Designing a minibinder against an Aeropyrum Mrr domain protein

The surface this binder covers has two main parts. One is a helical face where small alanines surround a phenylalanine, with lysines and arginines nearby. The other is an arginine-rich strand and its neighboring loop and helix. Both belong to the type IV restriction endonuclease Mrr domain-containing protein from Aeropyrum, possibly represented here by a single domain. All structures and outcomes below are model predictions, and experiments might show something different.

Target sequence: MATAREAFEAKKLAARYGVVGKVAAGYRMAGYEVEVVDGSPEATANFKAWRRGESLVVRVYMKSGRVPVSVVEELASASGGSKPVLVLYGSGPKLTSEVLEKARELGVSIRRFRS

Starting binder, 94 residues: DEEEDEEELEKEVEELDFDWEDRLKYLFMKMIMAFHYAQKYGDKELAKDYFRIIFKRAGFEYEDEDYDEFMEYYRENPDDFEEDEKYFERKYHQ

Predicted complex (target, then binder):
Amino acid sequence: MATAREAFEAKKLAARYGVVGKVAAGYRMAGYEVEVVDGSPEATANFKAWRRGESLVVRVYMKSGRVPVSVVEELASASGGSKPVLVLYGSGPKLTSEVLEKARELGVSIRRFRS
Amino acid sequence: DEEEDEEELEKEVEELDFDWEDRLKYLFMKMIMAFHYAQKYGDKELAKDYFRIIFKRAGFEYEDEDYDEFMEYYRENPDDFEEDEKYFERKYHQ
């Protein structure tokens, strides 16, 4: 069960950081602590999320068309010891076998966010 | 490229199943409504009672101290609530 503090923090994220903030708010509501590092949709990594036993670095990608492999590579490089997660926002970003293969090689998790 | 089977590739990717957006919209809309209603009647304790009920119905843990935290946040951060206030005005304006 989420707390009032989690709801207030999720509201702040969604109100202040656009699409990146909406995704970050979802993690906050799922029980992660969240810190926005770079709210720009063009950043290589957008926010950190962590909870007991789990530390993530998340990139939100929303541009329509094929996802460039460099997005996966740059996120992996920026993640340090944390688990890199690429979140595809909406149905516009398109997967390729090349991207999936690179993500497996580099340990990048790919998720689709539909709101 | 377009000849790849996009539906098969999509099966490799988990979908994030966050149901928070509607819950948060409901929560903050109801809290703002309750605040305005209680303010109209000059009854701070009524606002606190409504907040407790609204949080519990929305599935959130609630403590009495959370009312004061919300009021501080709401009062000090009007830009965060601009869309919520516009929605309230459109829906309940006579």

The binder's acidic opening stretch runs past target L95 to L100 and pairs backbone to backbone with R112 on the strand. Binder W20, L24, F28 and F60 cover the helical face, while its later helices reach target F8 through R16. Each step applies mutations to the template, the best design so far, and is judged against it.

Step 1, E10D+F70M, scores below the template. The shorter D10 keeps the salt bridge to target R112 and adds one to R114, while M70 holds on to target F8 and also reaches A4. Elsewhere the packing shifts, with binder F28 leaving target A7 and binder F55 leaving F8. Those losses may outweigh the local gains, and neither mutation is kept.

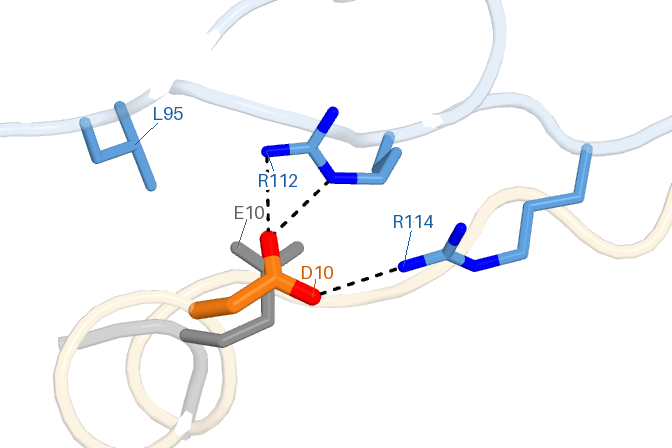
E10D near target L95, R112 and R114, with the old side chain in gray, the new one in orange and target residues in blue. In every panel, a dashed line is a polar contact in that particular model; the description keeps to bonds found in a majority of the models.

In step 2, F18D+D80I comes out ahead in the prediction. Binder F18 lay against target G26, Y27 and F113. The aspartate retains only F113 of these but forms a salt bridge with R114. In helix 5, I80 gives up a salt bridge to target R16 and extends its packing to K12, while binder D79 takes over the pairing with R16. Lysine and arginine have long nonpolar stems, so an isoleucine can plausibly suit this charged patch. Both mutations enter the template.

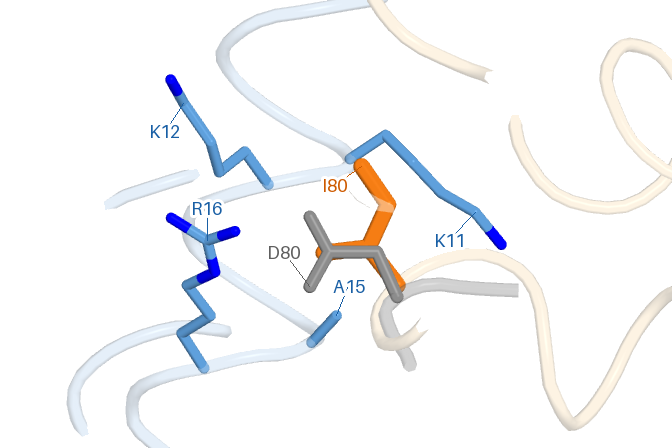
D80I beside target K11, K12, A15 and R16.

Step 3 brings L9E+Y73L, which scores above the template. Binder L9 rested on target L95, T96, S97 and L100, whereas the glutamate only grazes L100. L73 touches target F8, as the tyrosine did. The contacts do not explain the improvement, although extra negative charge may suit the basic strand nearby. The pair is carried forward.

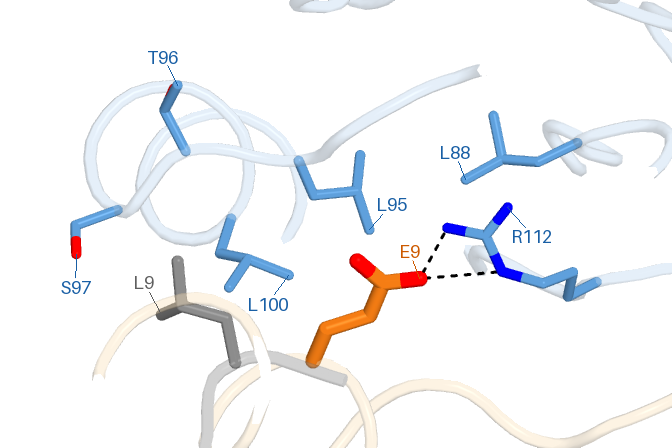
L9E with target L88, L95, T96, S97, L100 and R112.

With F60L+L73I, step 4 comes out behind. The binder's F60 ring spans target A2, A7 and M29, but leucine reaches only A2. I73 keeps target F8 and adds K12. Thinner packing at 60 could be the cost, as could placing isoleucine, which favors helices less than leucine does, in helix 4. The template stays.

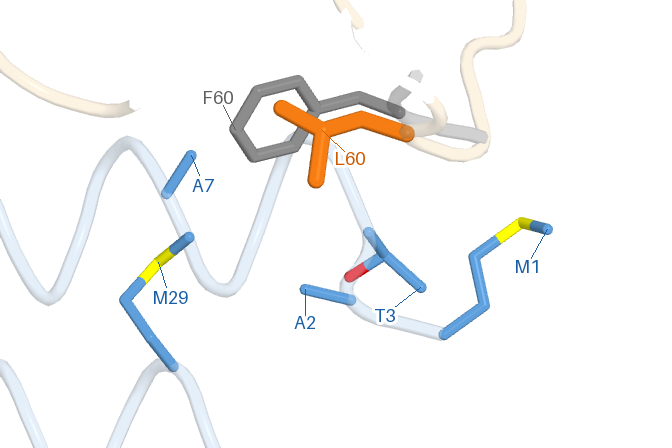
F60L among target M1, A2, T3, A7 and M29.

Step 5, V13Y+F81E, scores far below the template. The model cannot place this variant with confidence, so only the old contacts offer clues. Binder V13 sits against target I110 and R111, where a tyrosine may be too bulky. Binder F81 lies along target K11, and glutamate would replace that broad nonpolar surface with a charge.

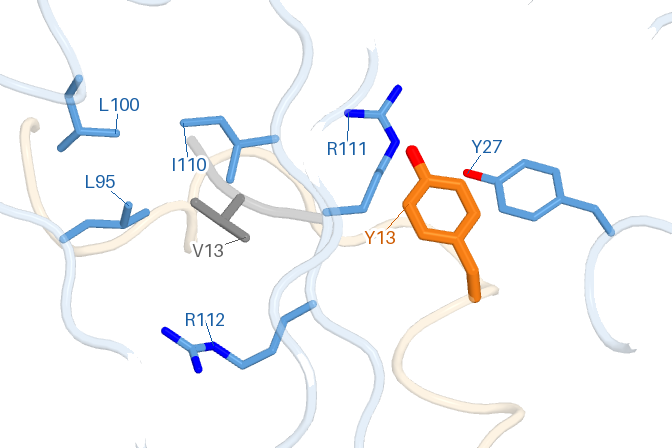
V13Y, laid onto the earlier design's pose, with target Y27, L95, L100, I110, R111 and R112.

L24F+L27V, in step 6, falls far behind in the prediction. F24 keeps the leucine's contacts with target A7, A10 and M29 and adds K11, while V27 loses a marginal touch on A7. Further along the same helix, binder W20 loses target K22 and F113, and binder E21 loses its salt bridge to K22. A larger side chain over the alanines may unseat helix 2, though the valine could also contribute.

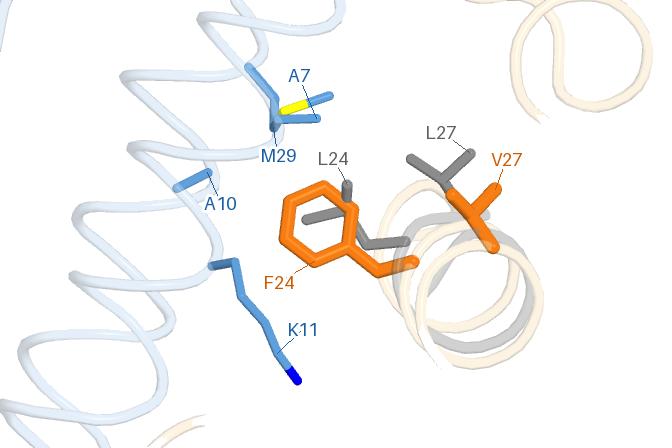
L24F and L27V facing target A7, A10, K11 and M29.

Step 7 tries L27Y+E61G and scores far below, with no reliable placement of the binder. In the template, L27 only brushes target A7, while binder E61 rests on target M1 and T3 and makes backbone hydrogen bonds with A2 and A4. Glycine can still form such bonds, but its flexibility may loosen the loop. Tyrosine at 27 might also disturb the binder's own packing.

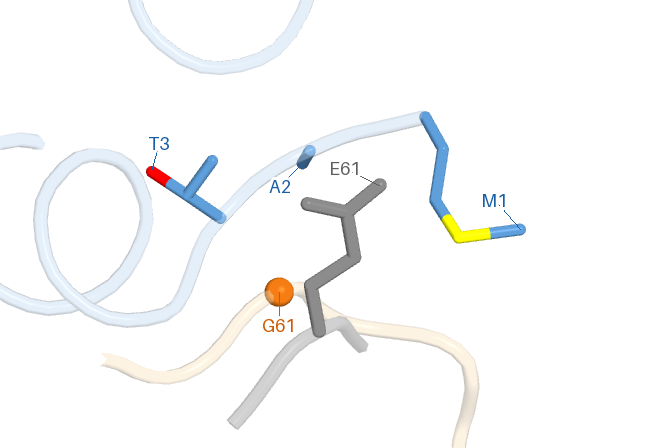
E61G next to target M1, A2 and T3.

In step 8, D18E+F60V scores about level with the template, which is retained. E18 leaves target F113 and makes only faint contact with R114. V60 exchanges the ring's contacts with target A2, A7 and M29 for one with T3. The contacts do not explain this tolerance, and it cautions against treating F60 as indispensable.

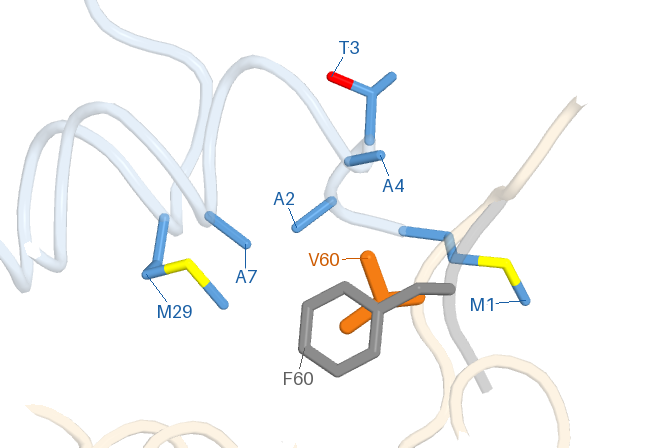
F60V with target M1, A2, T3, A4, A7 and M29.

Step 9, D18G+F60Y, comes out behind. Glycine loses the aspartate's contact with target F113, and Y60 keeps target A2 and M29 but misses A7. Since the previous variant shed similar contacts without penalty, the cause may instead be the lost charge and added flexibility at 18, or a hydroxyl in a nonpolar spot at 60.

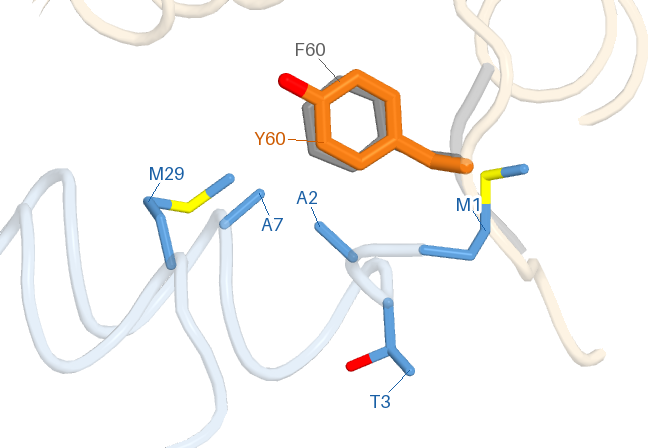
F60Y near target M1, A2, T3, A7 and M29.

For step 10, N77P+D79K scores far below the template. No dependable arrangement of the complex emerges. Both original residues engage target R16, N77 through a hydrogen bond and D79 through a salt bridge. Proline removes the side-chain amide and constrains the loop, while lysine would set a positive charge against the arginine.

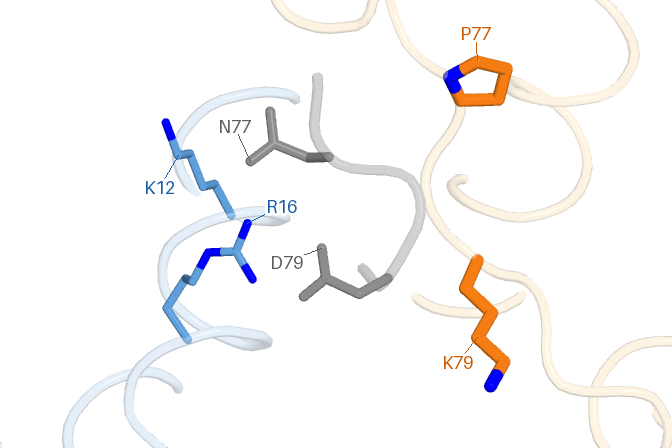
N77P and D79K, laid onto the earlier design's pose, with target K12 and R16.

Step 11, E4L+E69F, comes out ahead in the prediction. Binder E4 has no lasting contact in the template, but L4 nestles against target L95, T96 and L100 and forms a backbone hydrogen bond with L95. Binder E2 also gains a backbone bond to target S97. F69 keeps contact with target F8, lets go of R5 and removes a negative charge that sat close to the target's E9. Covering a nonpolar patch and relieving repulsion are both plausible benefits, and the two mutations join the template together.

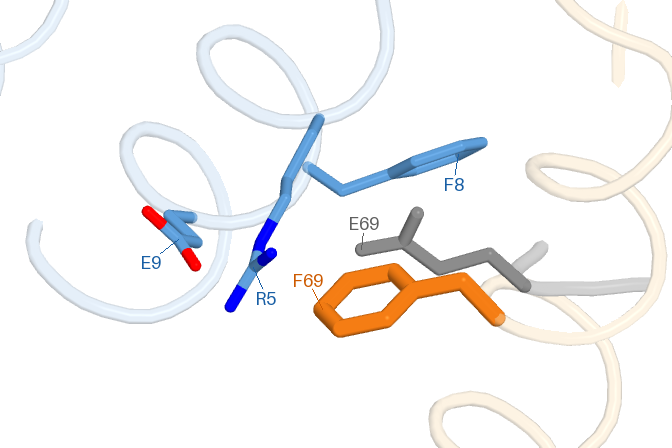
E69F beside target R5, F8 and E9.

F28L+L73F leaves step 12 far behind. Binder F28 spans target A7, F8 and K11, while leucine holds only K11. F73 keeps target F8 and adds K12. Binder W20 also loses target K22, and binder L24 loses M29, suggesting that helix 2 sits less well without the ring at 28.

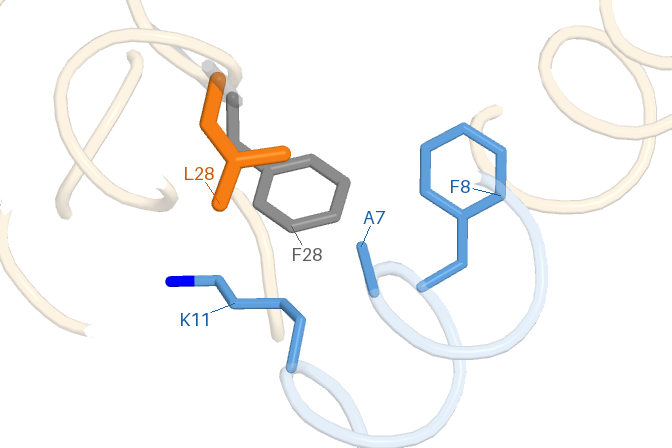
F28L against target A7, F8 and K11.

Step 13, F60M+D84A, scores far below the template. Of the ring's contacts with target A2, T3, A7 and M29, methionine retains only A7. Alanine at 84 removes the salt bridge to target K11, and binder F28 and F69 slip off target A7 and F8, respectively. Because a smaller residue at 60 was tolerated in step 8, the lost salt bridge is a reasonable suspect, though it is not tested alone.

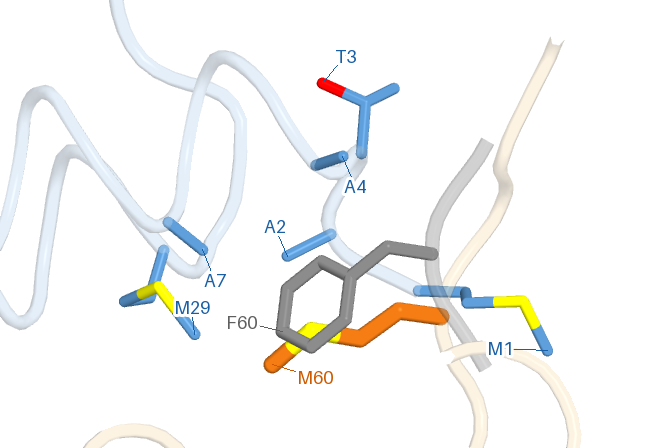
F60M among target M1, A2, T3, A4, A7 and M29.

In step 14, E9R+D79K comes out far behind. In the current template, binder E9 pairs with target R112 and binder D79 with target R16. Neither replacement finds a stable partner, and binder E2 and E3 lose their hold on target S97 and R66. Both mutations reverse a charge opposite an arginine, so repulsion is a likely explanation. D79K has now appeared in two large setbacks.

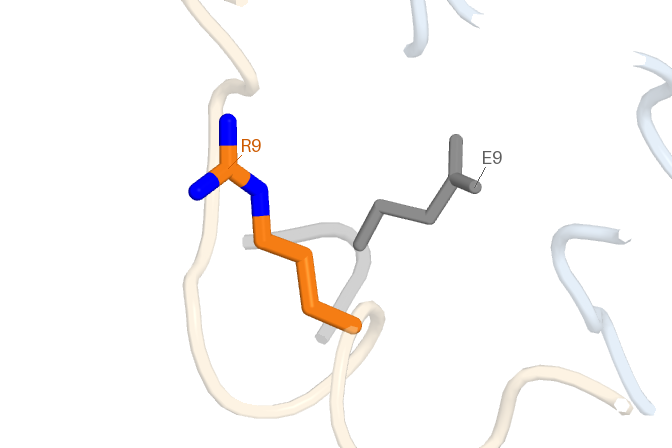
E9R, with the old binder laid onto the new pose and no target residue close enough to be drawn.

Step 15, E2Q+F55H, scores on a par with the template and is not adopted. Q2 preserves the hydrogen bond to target S97, which uses the backbone and so needs no particular side chain. H55 touches target A4 and F8 just as phenylalanine did, suggesting that a more polar ring can serve there.

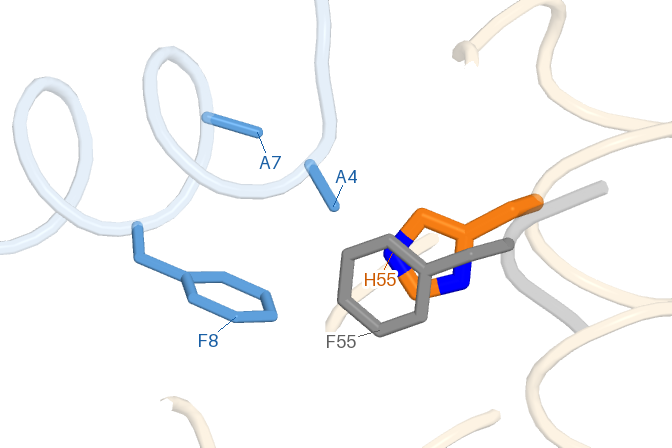
F55H near target A4, A7 and F8.

Step 16, D18V+F28L, scores far below the template. V18 keeps target F113 but cannot form the salt bridge with R114. L28 holds target F8 and K11 but loses A7. As in step 12, binder W20 leaves target K22 and binder L24 leaves M29. The same pattern with a different companion mutation strengthens the inference that F28 helps seat helix 2.

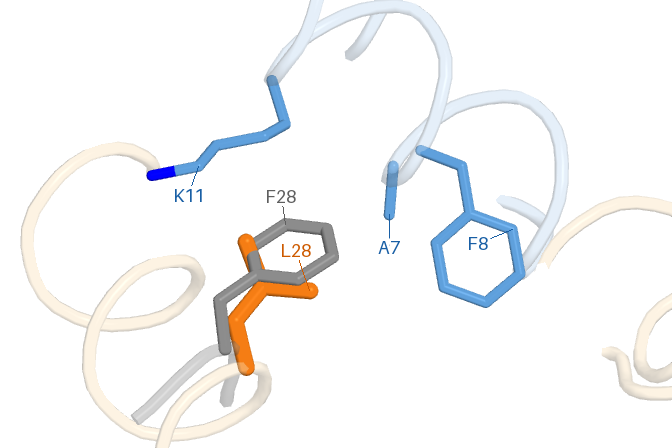
F28L with target A7, F8 and K11.

The best design is the template from step 11, carrying E4L+L9E+F18D+E69F+Y73L+D80I. It scores far above the starting binder, and its interface is predicted with confidence.

Final binder: DEELDEEEEEKEVEELDDDWEDRLKYLFMKMIMAFHYAQKYGDKELAKDYFRIIFKRAGFEYEDEDYDFFMELYRENPDIFEEDEKYFERKYHQ

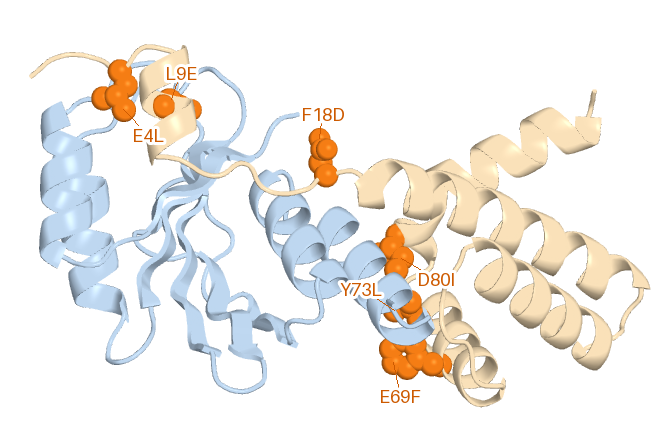
The whole final complex, with the target in pale blue, the binder in pale orange and side chains that differ from the start as orange spheres.

The predictions favor nonpolar packing on the helical face, though paired mutations leave each position's share uncertain. Binder W20 covers target K22, A25, G26 and M29, L24 fits over A7 and M29, and an aromatic ring at 28 spans A7, F8 and K11. Binder F69, F70 and L73 gather around target F8, while I80 and F81 lie along target K12 and K11. Position 60 does best with phenylalanine, with valine tolerated in one pairing. On the other part of the surface, the predictions favor leucine at 4 against target L95 and L100, a compact residue at 13, and the backbone pairing of binder E14 and L16 with target R112.

Around this packing, the preferred designs place acids opposite the target's positive charges: binder E9 with R112, D18 with R114, E21 with K22, D79 with R16 and D84 with K11. The changes to avoid, as far as these predictions show, are positive charges facing those arginines, loss of the acid at 18 or 84, a smaller residue at 28, extra bulk at 13, 24 or 27, and glycine or proline in the loops that touch the target.